Researcher: The target is the molybdopterin synthase sulfur carrier subunit from Alphaproteobacteria: MARVIPLGKLADLAGAPQLAVPLPLSDPLDWQGLKAALPAMLAEAIDDPRVRVAINGALLPNKLMMQAGAGDEIALLPPVSGG

The starting binder is a nanobody, numbered sequentially along its chain: EVQLVESGGGLVQPGGSLRLSCAASGFTFSSILMSWVRQAPGKGLEWVATINPDGSWEDYVDSVKGRFTISRDNAKKSLYLQMNSLRAEDTAVYYCAKGSGITPNGESRGQGTLVTVSS

The two are predicted to dock like this:
């Protein structure tokens, strides 16, 4: 299982402070697999190119190429709220 | 090895202020999301705030918005939490953490610093 941590307003769309996401049996979890496992409103919200993804705290340069394994933390950072 | 050392906790009256500090070592601090989490006596761990690597993004649990400010100094490898207008319900052990701080990886959190808000 990987853990998805939707930060800020994304937590409201998740309905929980963290979500456990199962991995494919033989493969890492990729972007499409992540979206398929999330609640629909959260999956749609993270398509916004301003949403950033961090694996174990390290920001990804290209979230569409993410690969996550068992025990990984996947943090979802909403766009900066200017106020 | 990763080390996170919190300081600045203490006893304070309601309405008071404290500034918590965290000294980090053993990882590339400037590249990592950092968080404060807290655990009230007899309760589970609660996420308080997170700040991204360059400090351009931060967010807070609703109960502390407008009262607490997270900040970081990448040159000093330090994380801070300014806590204003403290309330009794803010009483907890506060932990500095890599990433979100709420995953079960306890090695990503320090030993904590106790904040007691009591009249």
């Amino acid at each position: 299982m990987a853990r998805v941590i939707p930060l800020g307003k994304l937590a409201d769309l998740a309905g929980a402070p963290q979500l456990a996401v199962p991995l494919p049996l033989s493969d890492p979890l990729d972007w499409q697999g992540l979206k398929a496992a999330l609640p629909a409103m959260l999956a749609e919200a993270i398509d916004d190119p301003r949403v950033r993804v961090a694996i174990n705290g390290a920001l990804l340069p290209n979230k569409l190429m993410m690969q996550a394994g068992a025990g990984d933390e996947i943090a979802l950072l909403p766009p900066v709220s200017g106020g | 090895e990763v080390q996170l050392v919190e300081s600045g906790g203490g006893l304070v009256q309601p309405g008071g202020s404290l500034r918590l500090s965290c000294a980090a070592s053993g990882f590339t601090f400037s590249s990592i999301l950092m968080s404060w989490v807290r655990q009230a006596p007899g309760k589970g761990l609660e996420w308080v705030a997170t700040i991204n690597p360059d400090g351009s993004w931060e967010d807070y649990v609703d109960s502390v918005k407008g009262r607490f400010t997270i900040s970081r100094d990448n040159a000093k490898k330090s994380l801070y939490l300014q806590m204003n207008s403290l309330r009794a319900e803010d009483t907890a052990v506060y932990y500095c953490a890599k990433g979100s701080g709420i995953t079960p990886n306890g090695e990503s959190r320090g030993q904590g610093t106790l904040v007691t808000v009591s009249s």

Where do they meet?

Modeller: On a largely hydrophobic patch of strands and loops. The binder's CDR1 lies over target G57 and A58, its CDR2 covers L7, L59, L77, P78 and V80, and its CDR3 reaches R3, I5 and E73. All structures and effects on binding here are computed, not measured.

Researcher: In the first round, is T50→D + I102→L a tighter or a looser binder than the start?

Modeller: Looser, by prediction, so the start stays. Binder T50 rests against target L7, and binder I102 against target I5, but the variant cannot be placed reliably. A charge beside the nonpolar L7 may be costly, though the pair does not separate the two edits.

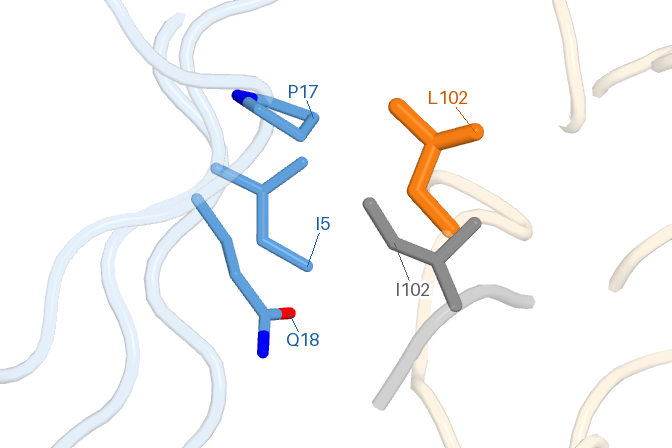
I102→L near target I5, P17 and Q18, with the old side chain gray, the new one orange and target residues blue. These views use one predicted model apiece and draw its polar contacts as dashes; some don't hold up in repeat predictions, and the text doesn't count them.

Researcher: Say whether L33→W hurts or helps binding.

Modeller: It is predicted to hurt. Binder L33 in CDR1 fits against target A54, G57 and L77 and forms a backbone-to-backbone hydrogen bond with G57. Tryptophan yields no dependable arrangement, perhaps because its ring is too big where the backbones come so close.

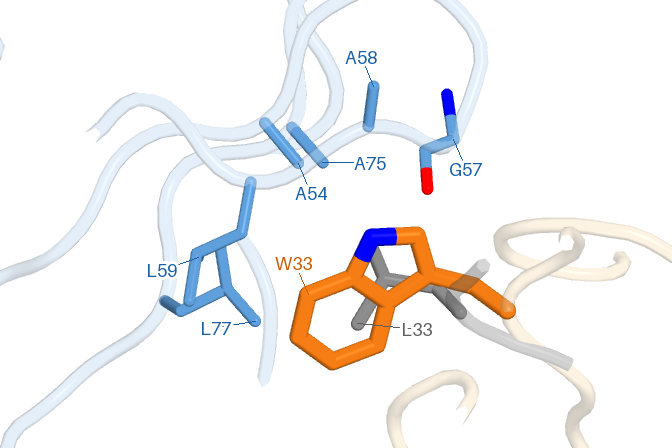
L33→W with target A54, G57, L59 and L77.

Researcher: What happens to binding if we go with N52→L?

Modeller: Predicted binding improves greatly, making this the best design so far. Binder N52 in CDR2 only grazes target L77, whereas leucine nestles against both L59 and L77. Covering two leucines with a nonpolar side chain plausibly outweighs the contacts lost, those of binder L33 with target A54 and binder P53 with target L59.

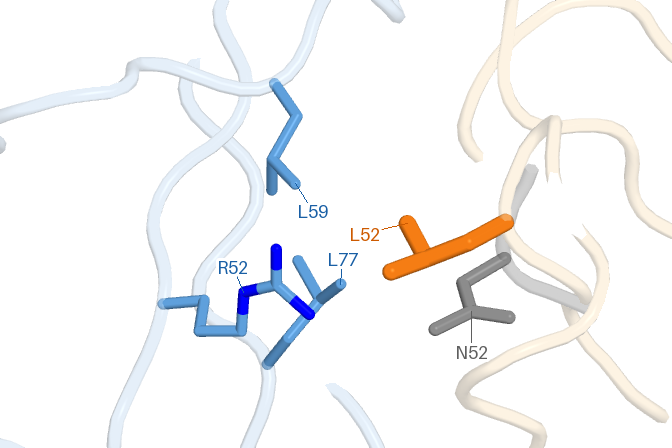
N52→L with target R52, L59 and L77.

Researcher: Briefly: L33→Y on that new design, and binding?

Modeller: It impairs predicted binding severely. Binder L33 lies against target G57 and keeps its backbone hydrogen bond there, while the tyrosine variant has no trustworthy placement. As with tryptophan, the likely trouble is an aromatic ring in a tight space.

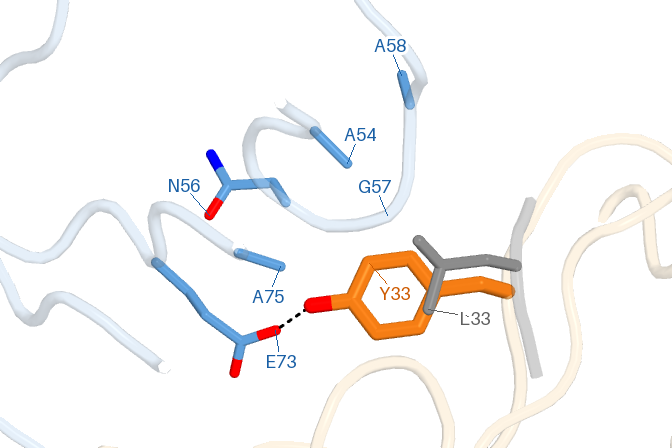
L33→Y with target A54, N56, G57 and E73.

Researcher: Were the binder to carry E58→I + S100→A, how would it fare against the best design so far?

Modeller: Better, the predictions say, and both edits carry forward. Binder position 58 just brushes target V80 either way. In CDR3, A100 gives up serine's side-chain hydrogen bond to target E73 but keeps the backbone one and the contact with target I5, while binder G101 gains a backbone bond to E73. Alanine may seat the loop better, but neither edit is tested alone.

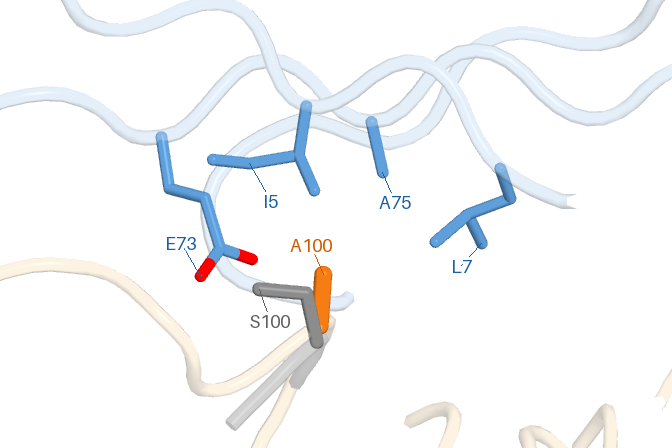
S100→A with target I5, L7, E73 and A75.

Researcher: Imagine a version that differs from the best design so far only by S31→H. How would its affinity compare?

Modeller: Computed affinity is comparable, so S31 stays. Both serine and histidine merely skim target G57 and A58, which suggests that this CDR1 position lies at the rim of the interface.

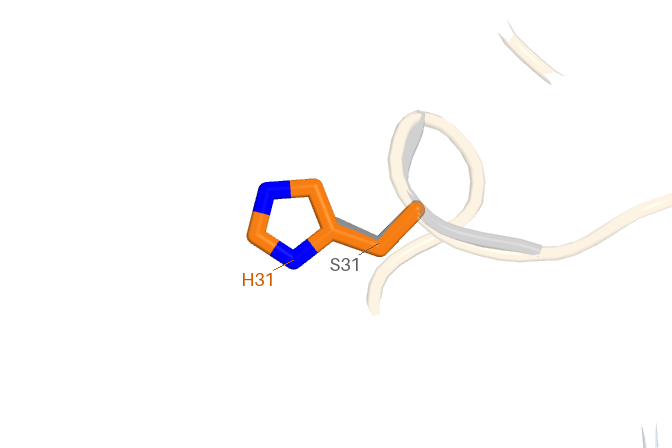
S31→H, with no target residue close enough to draw.

Researcher: Is T50→W + I102→M a tighter or a looser binder?

Modeller: Much looser, as modelled. Binder M102 keeps the contact with target I5, and binder W50 reaches target P78 as well as L7. However, binder W57 loses its L7 contact and its hydrogen bond to the P78 backbone. The new tryptophan seems to compete with the existing one for the same surface.

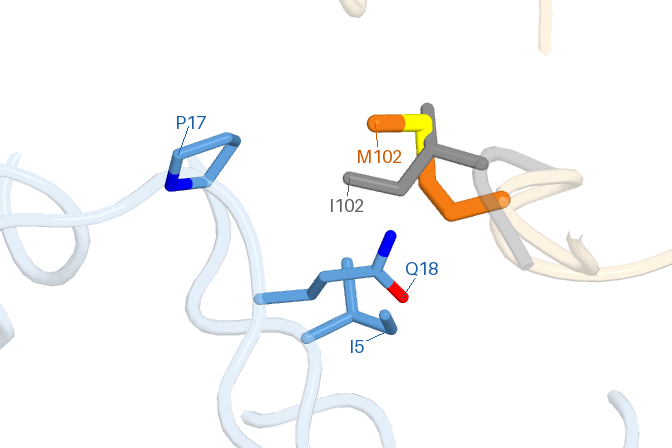
I102→M with target I5, P17 and Q18.

Researcher: Does L33→T + G99→R hurt or help?

Modeller: It hurts predicted binding badly. Beforehand, binder L33 touches target G57 and L77, and binder G99 sits lightly by target G57 and E73. Afterwards, no reliable complex emerges. Threonine may be too short and polar to replace leucine, arginine may crowd the glycine's spot, or both.

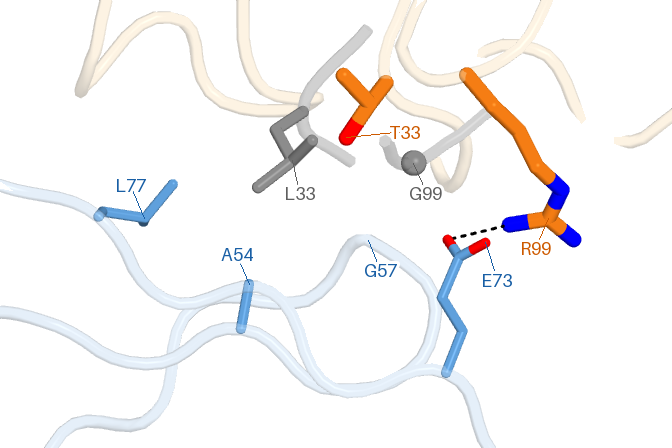
L33→T + G99→R with target A54, G57, E73 and L77.

Researcher: What happens with S56→I + P104→D?

Modeller: Predicted binding is roughly unchanged, and neither edit is kept. Binder position 56 loses its faint touch on target R52, and D104 only grazes target R3, where proline sits snugly. Binder I102 gains a backbone hydrogen bond to target Q18, while binder W57 loses target L7. The gain and losses may cancel.

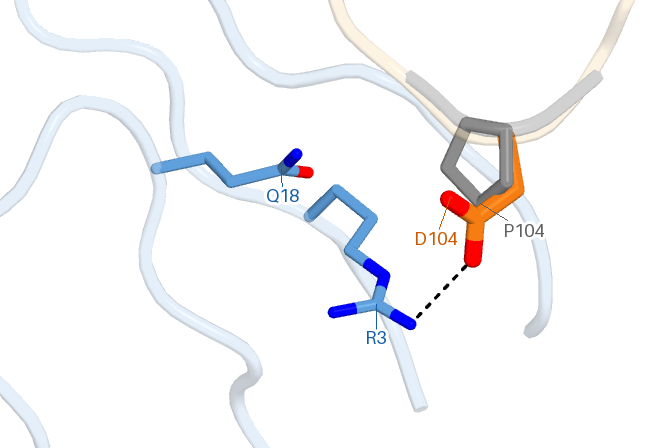
P104→D with target R3 and Q18.

Researcher: Briefly: I102→Y and binding?

Modeller: No real effect is predicted, so I102 stays. Tyrosine keeps the contact with target I5 and extends to P17 and Q18. There appears to be room for a ring here, but touching more of the target brings no evident benefit.

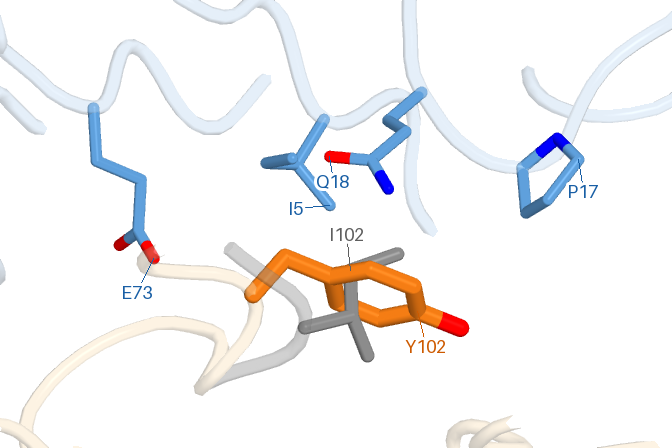
I102→Y with target I5, P17, Q18 and E73.

Researcher: Were the binder to carry S31→K, how would it fare?

Modeller: It is expected to be on par with the best design so far, which stands. Lysine, like serine and histidine, makes only glancing contact with target G57 and A58, so its length and charge probably have little to act on.

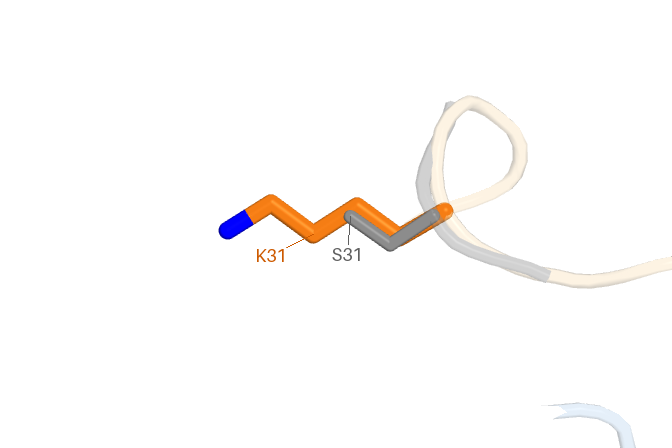
S31→K, with no target residue near enough to show.

Researcher: Imagine W57→Q + P104→Q as the only difference. How would affinity compare?

Modeller: Predicted affinity is lower. Binder Q57 keeps the hydrogen bond to the target's P78 backbone and still meets L77 and V80, but lacks tryptophan's packing against L7 and P78. Binder Q104 hardly reaches target R3. Elsewhere, binder D59 gains contact with P78 and the I102 backbone bonds to target Q18, while binder D62 nears the like-charged target D12. Lost ring packing and that repulsion could both contribute.

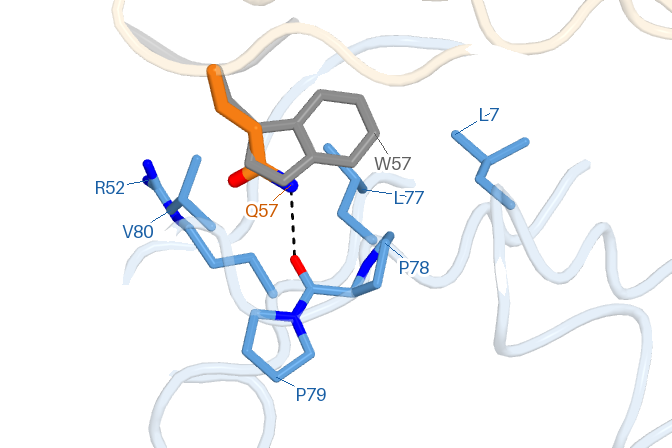
W57→Q with target L7, L77, P78 and V80.

Researcher: Is W57→L alone tighter or looser?

Modeller: Far looser, by prediction. Leucine loses the hydrogen bond and the packing, leaving just a light touch on target V80, and binder L52 comes away from target L77. Hydrophobicity alone seems insufficient here: tryptophan offers both a broad ring and a hydrogen-bond donor, glutamine only the donor, and leucine neither.

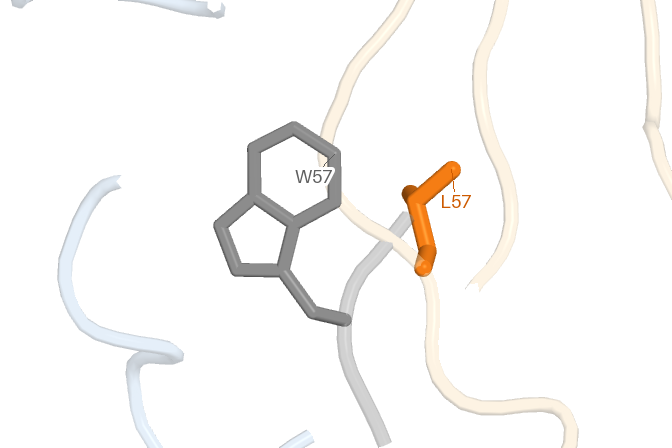
W57→L, with the old binder laid onto the new pose and no target residue close enough to draw.

Researcher: Say whether G99→N + P104→A hurts or helps.

Modeller: It hurts in the predictions. Unlike glycine, binder N99 presses against target N56, G57 and E73 and hydrogen-bonds to the last two, and the binder's I102 backbone bonds to target Q18. Against that, binder position 104 loses target R3 and binder I32 loses target A58. The contacts do not readily explain the result, though burying a polar amide can cost more than its bonds repay.

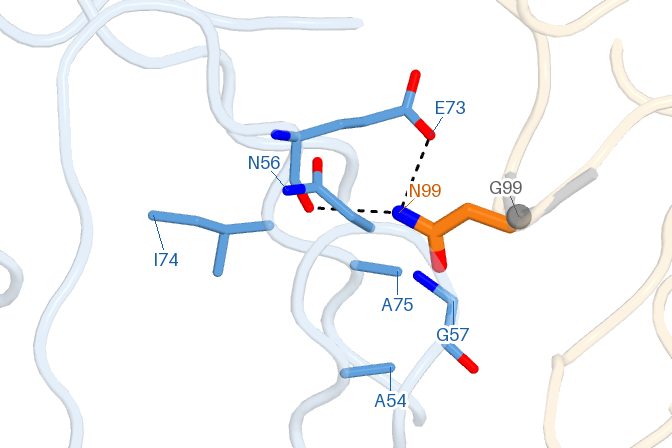
G99→N with target A54, N56, G57 and E73.

Researcher: What happens if we go with A100→W?

Modeller: Modelled binding gets much weaker. Binder A100 tucks against target I5 while its backbone bonds to target E73, and tryptophan leaves no convincing placement. Serine and alanine both fit, which suggests that only a small side chain lets this backbone come close enough.

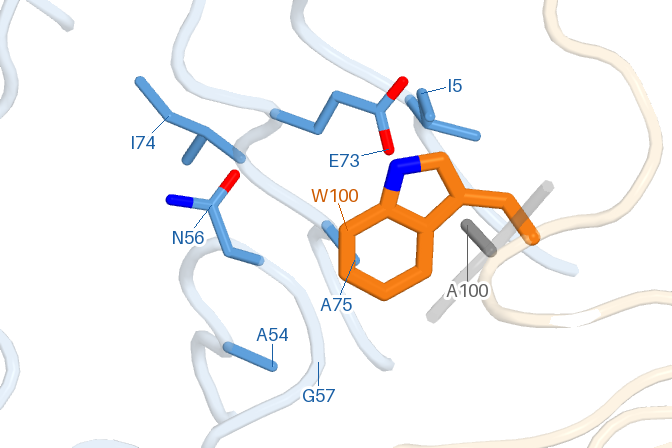
A100→W with target I5, A54, E73 and A75.

Researcher: Briefly: I102→L + P104→D and binding?

Modeller: The pair improves predicted binding and joins the best design so far. Binder L102 keeps target I5, adds P17 and forms a backbone hydrogen bond to Q18, while D104 gives up proline's contact with target R3. The Q18 bond also appears in earlier rounds that replace P104, without an overall gain, so leucine's fit may matter too. Neither edit is isolated, but the result points suspicion at T50→D in the first round.

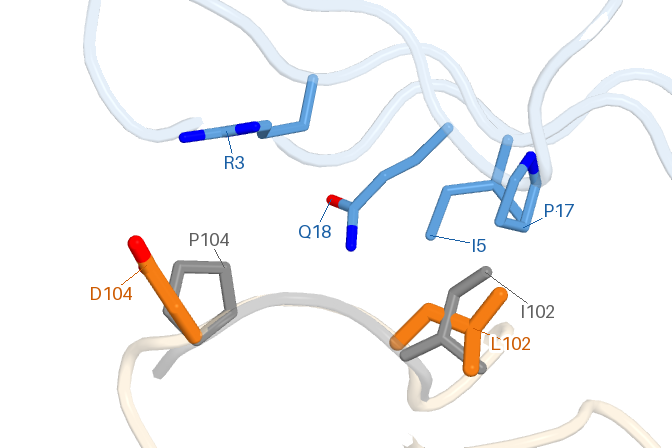
I102→L + P104→D with target R3, I5, P17 and Q18.

Researcher: Were that design to carry S56→D + T103→P, how would it fare?

Modeller: Worse, by prediction. Binder D56 turns a faint contact with target R52 into a salt bridge, but P103 loses threonine's hold on target R3 and E73 and only brushes Q18. A salt bridge at the rim may be worth too little to offset that loss and proline's constraint on the loop.

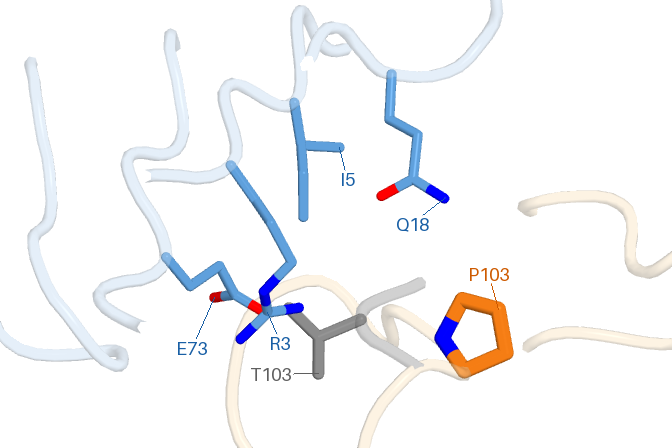
T103→P with target R3, I5, Q18 and E73.

Researcher: Imagine the best design so far with L102→Y + D104→Q. How would its affinity compare?

Modeller: Computed affinity is lower. Binder Y102 touches target I5 and Q18 but loses the P17 contact and the backbone bond to Q18, and binder T103 loses target E73. Neither residue at binder 104 has a steady partner. Tyrosine matches isoleucine earlier, alongside P104, so the value of an edit probably depends on both its neighbours and what it replaces.

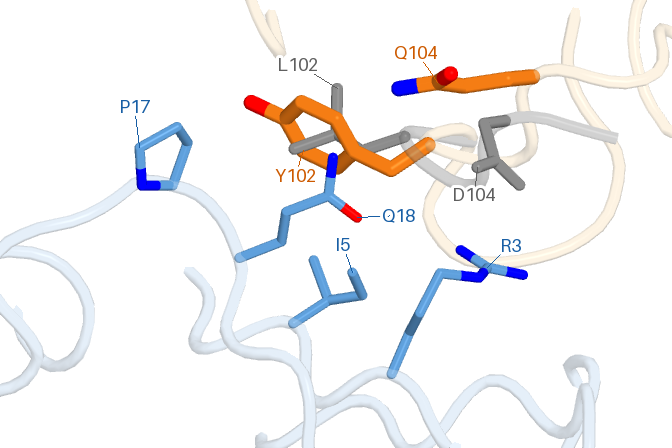
L102→Y + D104→Q with target R3, I5, P17 and Q18.

Researcher: Is W57→M + A100→E tighter or looser?

Modeller: Far looser, as predicted, with no reliable bound arrangement. Methionine lacks the ring and donor that binder W57 presents to target L7, L77, P78 and V80. Glutamate at binder 100 would bring bulk and a like charge beside target E73. Either could be responsible.

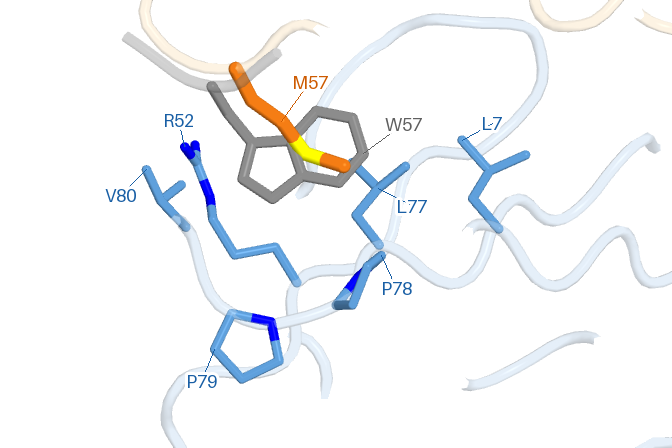
W57→M with target L7, L77, P78 and V80.

Researcher: Which design comes out best overall?

Modeller: The one carrying N52→L + E58→I + S100→A + I102→L + P104→D. It is predicted to bind far better than the start, with a confidently modelled interface: EVQLVESGGGLVQPGGSLRLSCAASGFTFSSILMSWVRQAPGKGLEWVATILPDGSWIDYVDSVKGRFTISRDNAKKSLYLQMNSLRAEDTAVYYCAKGAGLTDNGESRGQGTLVTVSS

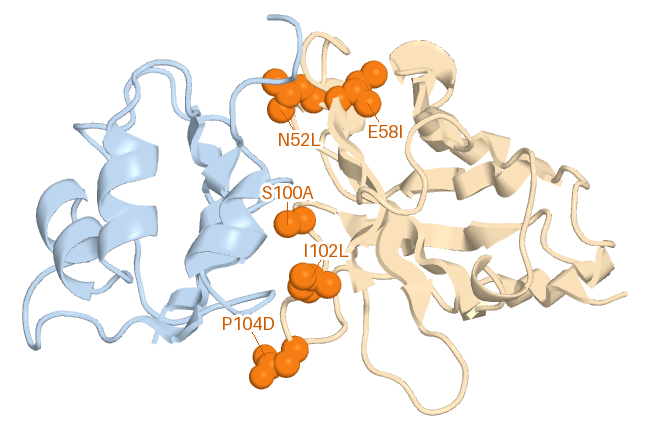
The whole final complex, with the target pale blue, the binder pale orange and side chains that differ from the start as orange spheres.

Researcher: So what does this target want from a binder?

Modeller: The predictions favor well-fitted nonpolar cover. Binder L52 against target L59 and L77 is the clearest single gain. Binder W57 supplies a broad ring across target L7, L77, P78 and V80, plus a hydrogen bond, while binder W47 and T50 flank L7. In CDR1, I32 and L33 hold the target loop around G57, with leucine preferred over aromatics at 33.

In CDR3 they favor a small residue at 100, with the backbones of 100 and 101 bonding to target E73. They also favor leucine at 102 against target I5 and P17, in company with D104, and threonine at 103 against target R3 and E73. Binder position 31 appears tolerant.

They disfavor large rings at binder 33 and 100, and replacing W57. On the weaker evidence of paired edits, they also disfavor charge or bulk at 50, larger residues at 99 and proline at 103. Extra contacts alone do not ensure better predicted binding, especially when established ones are lost in exchange.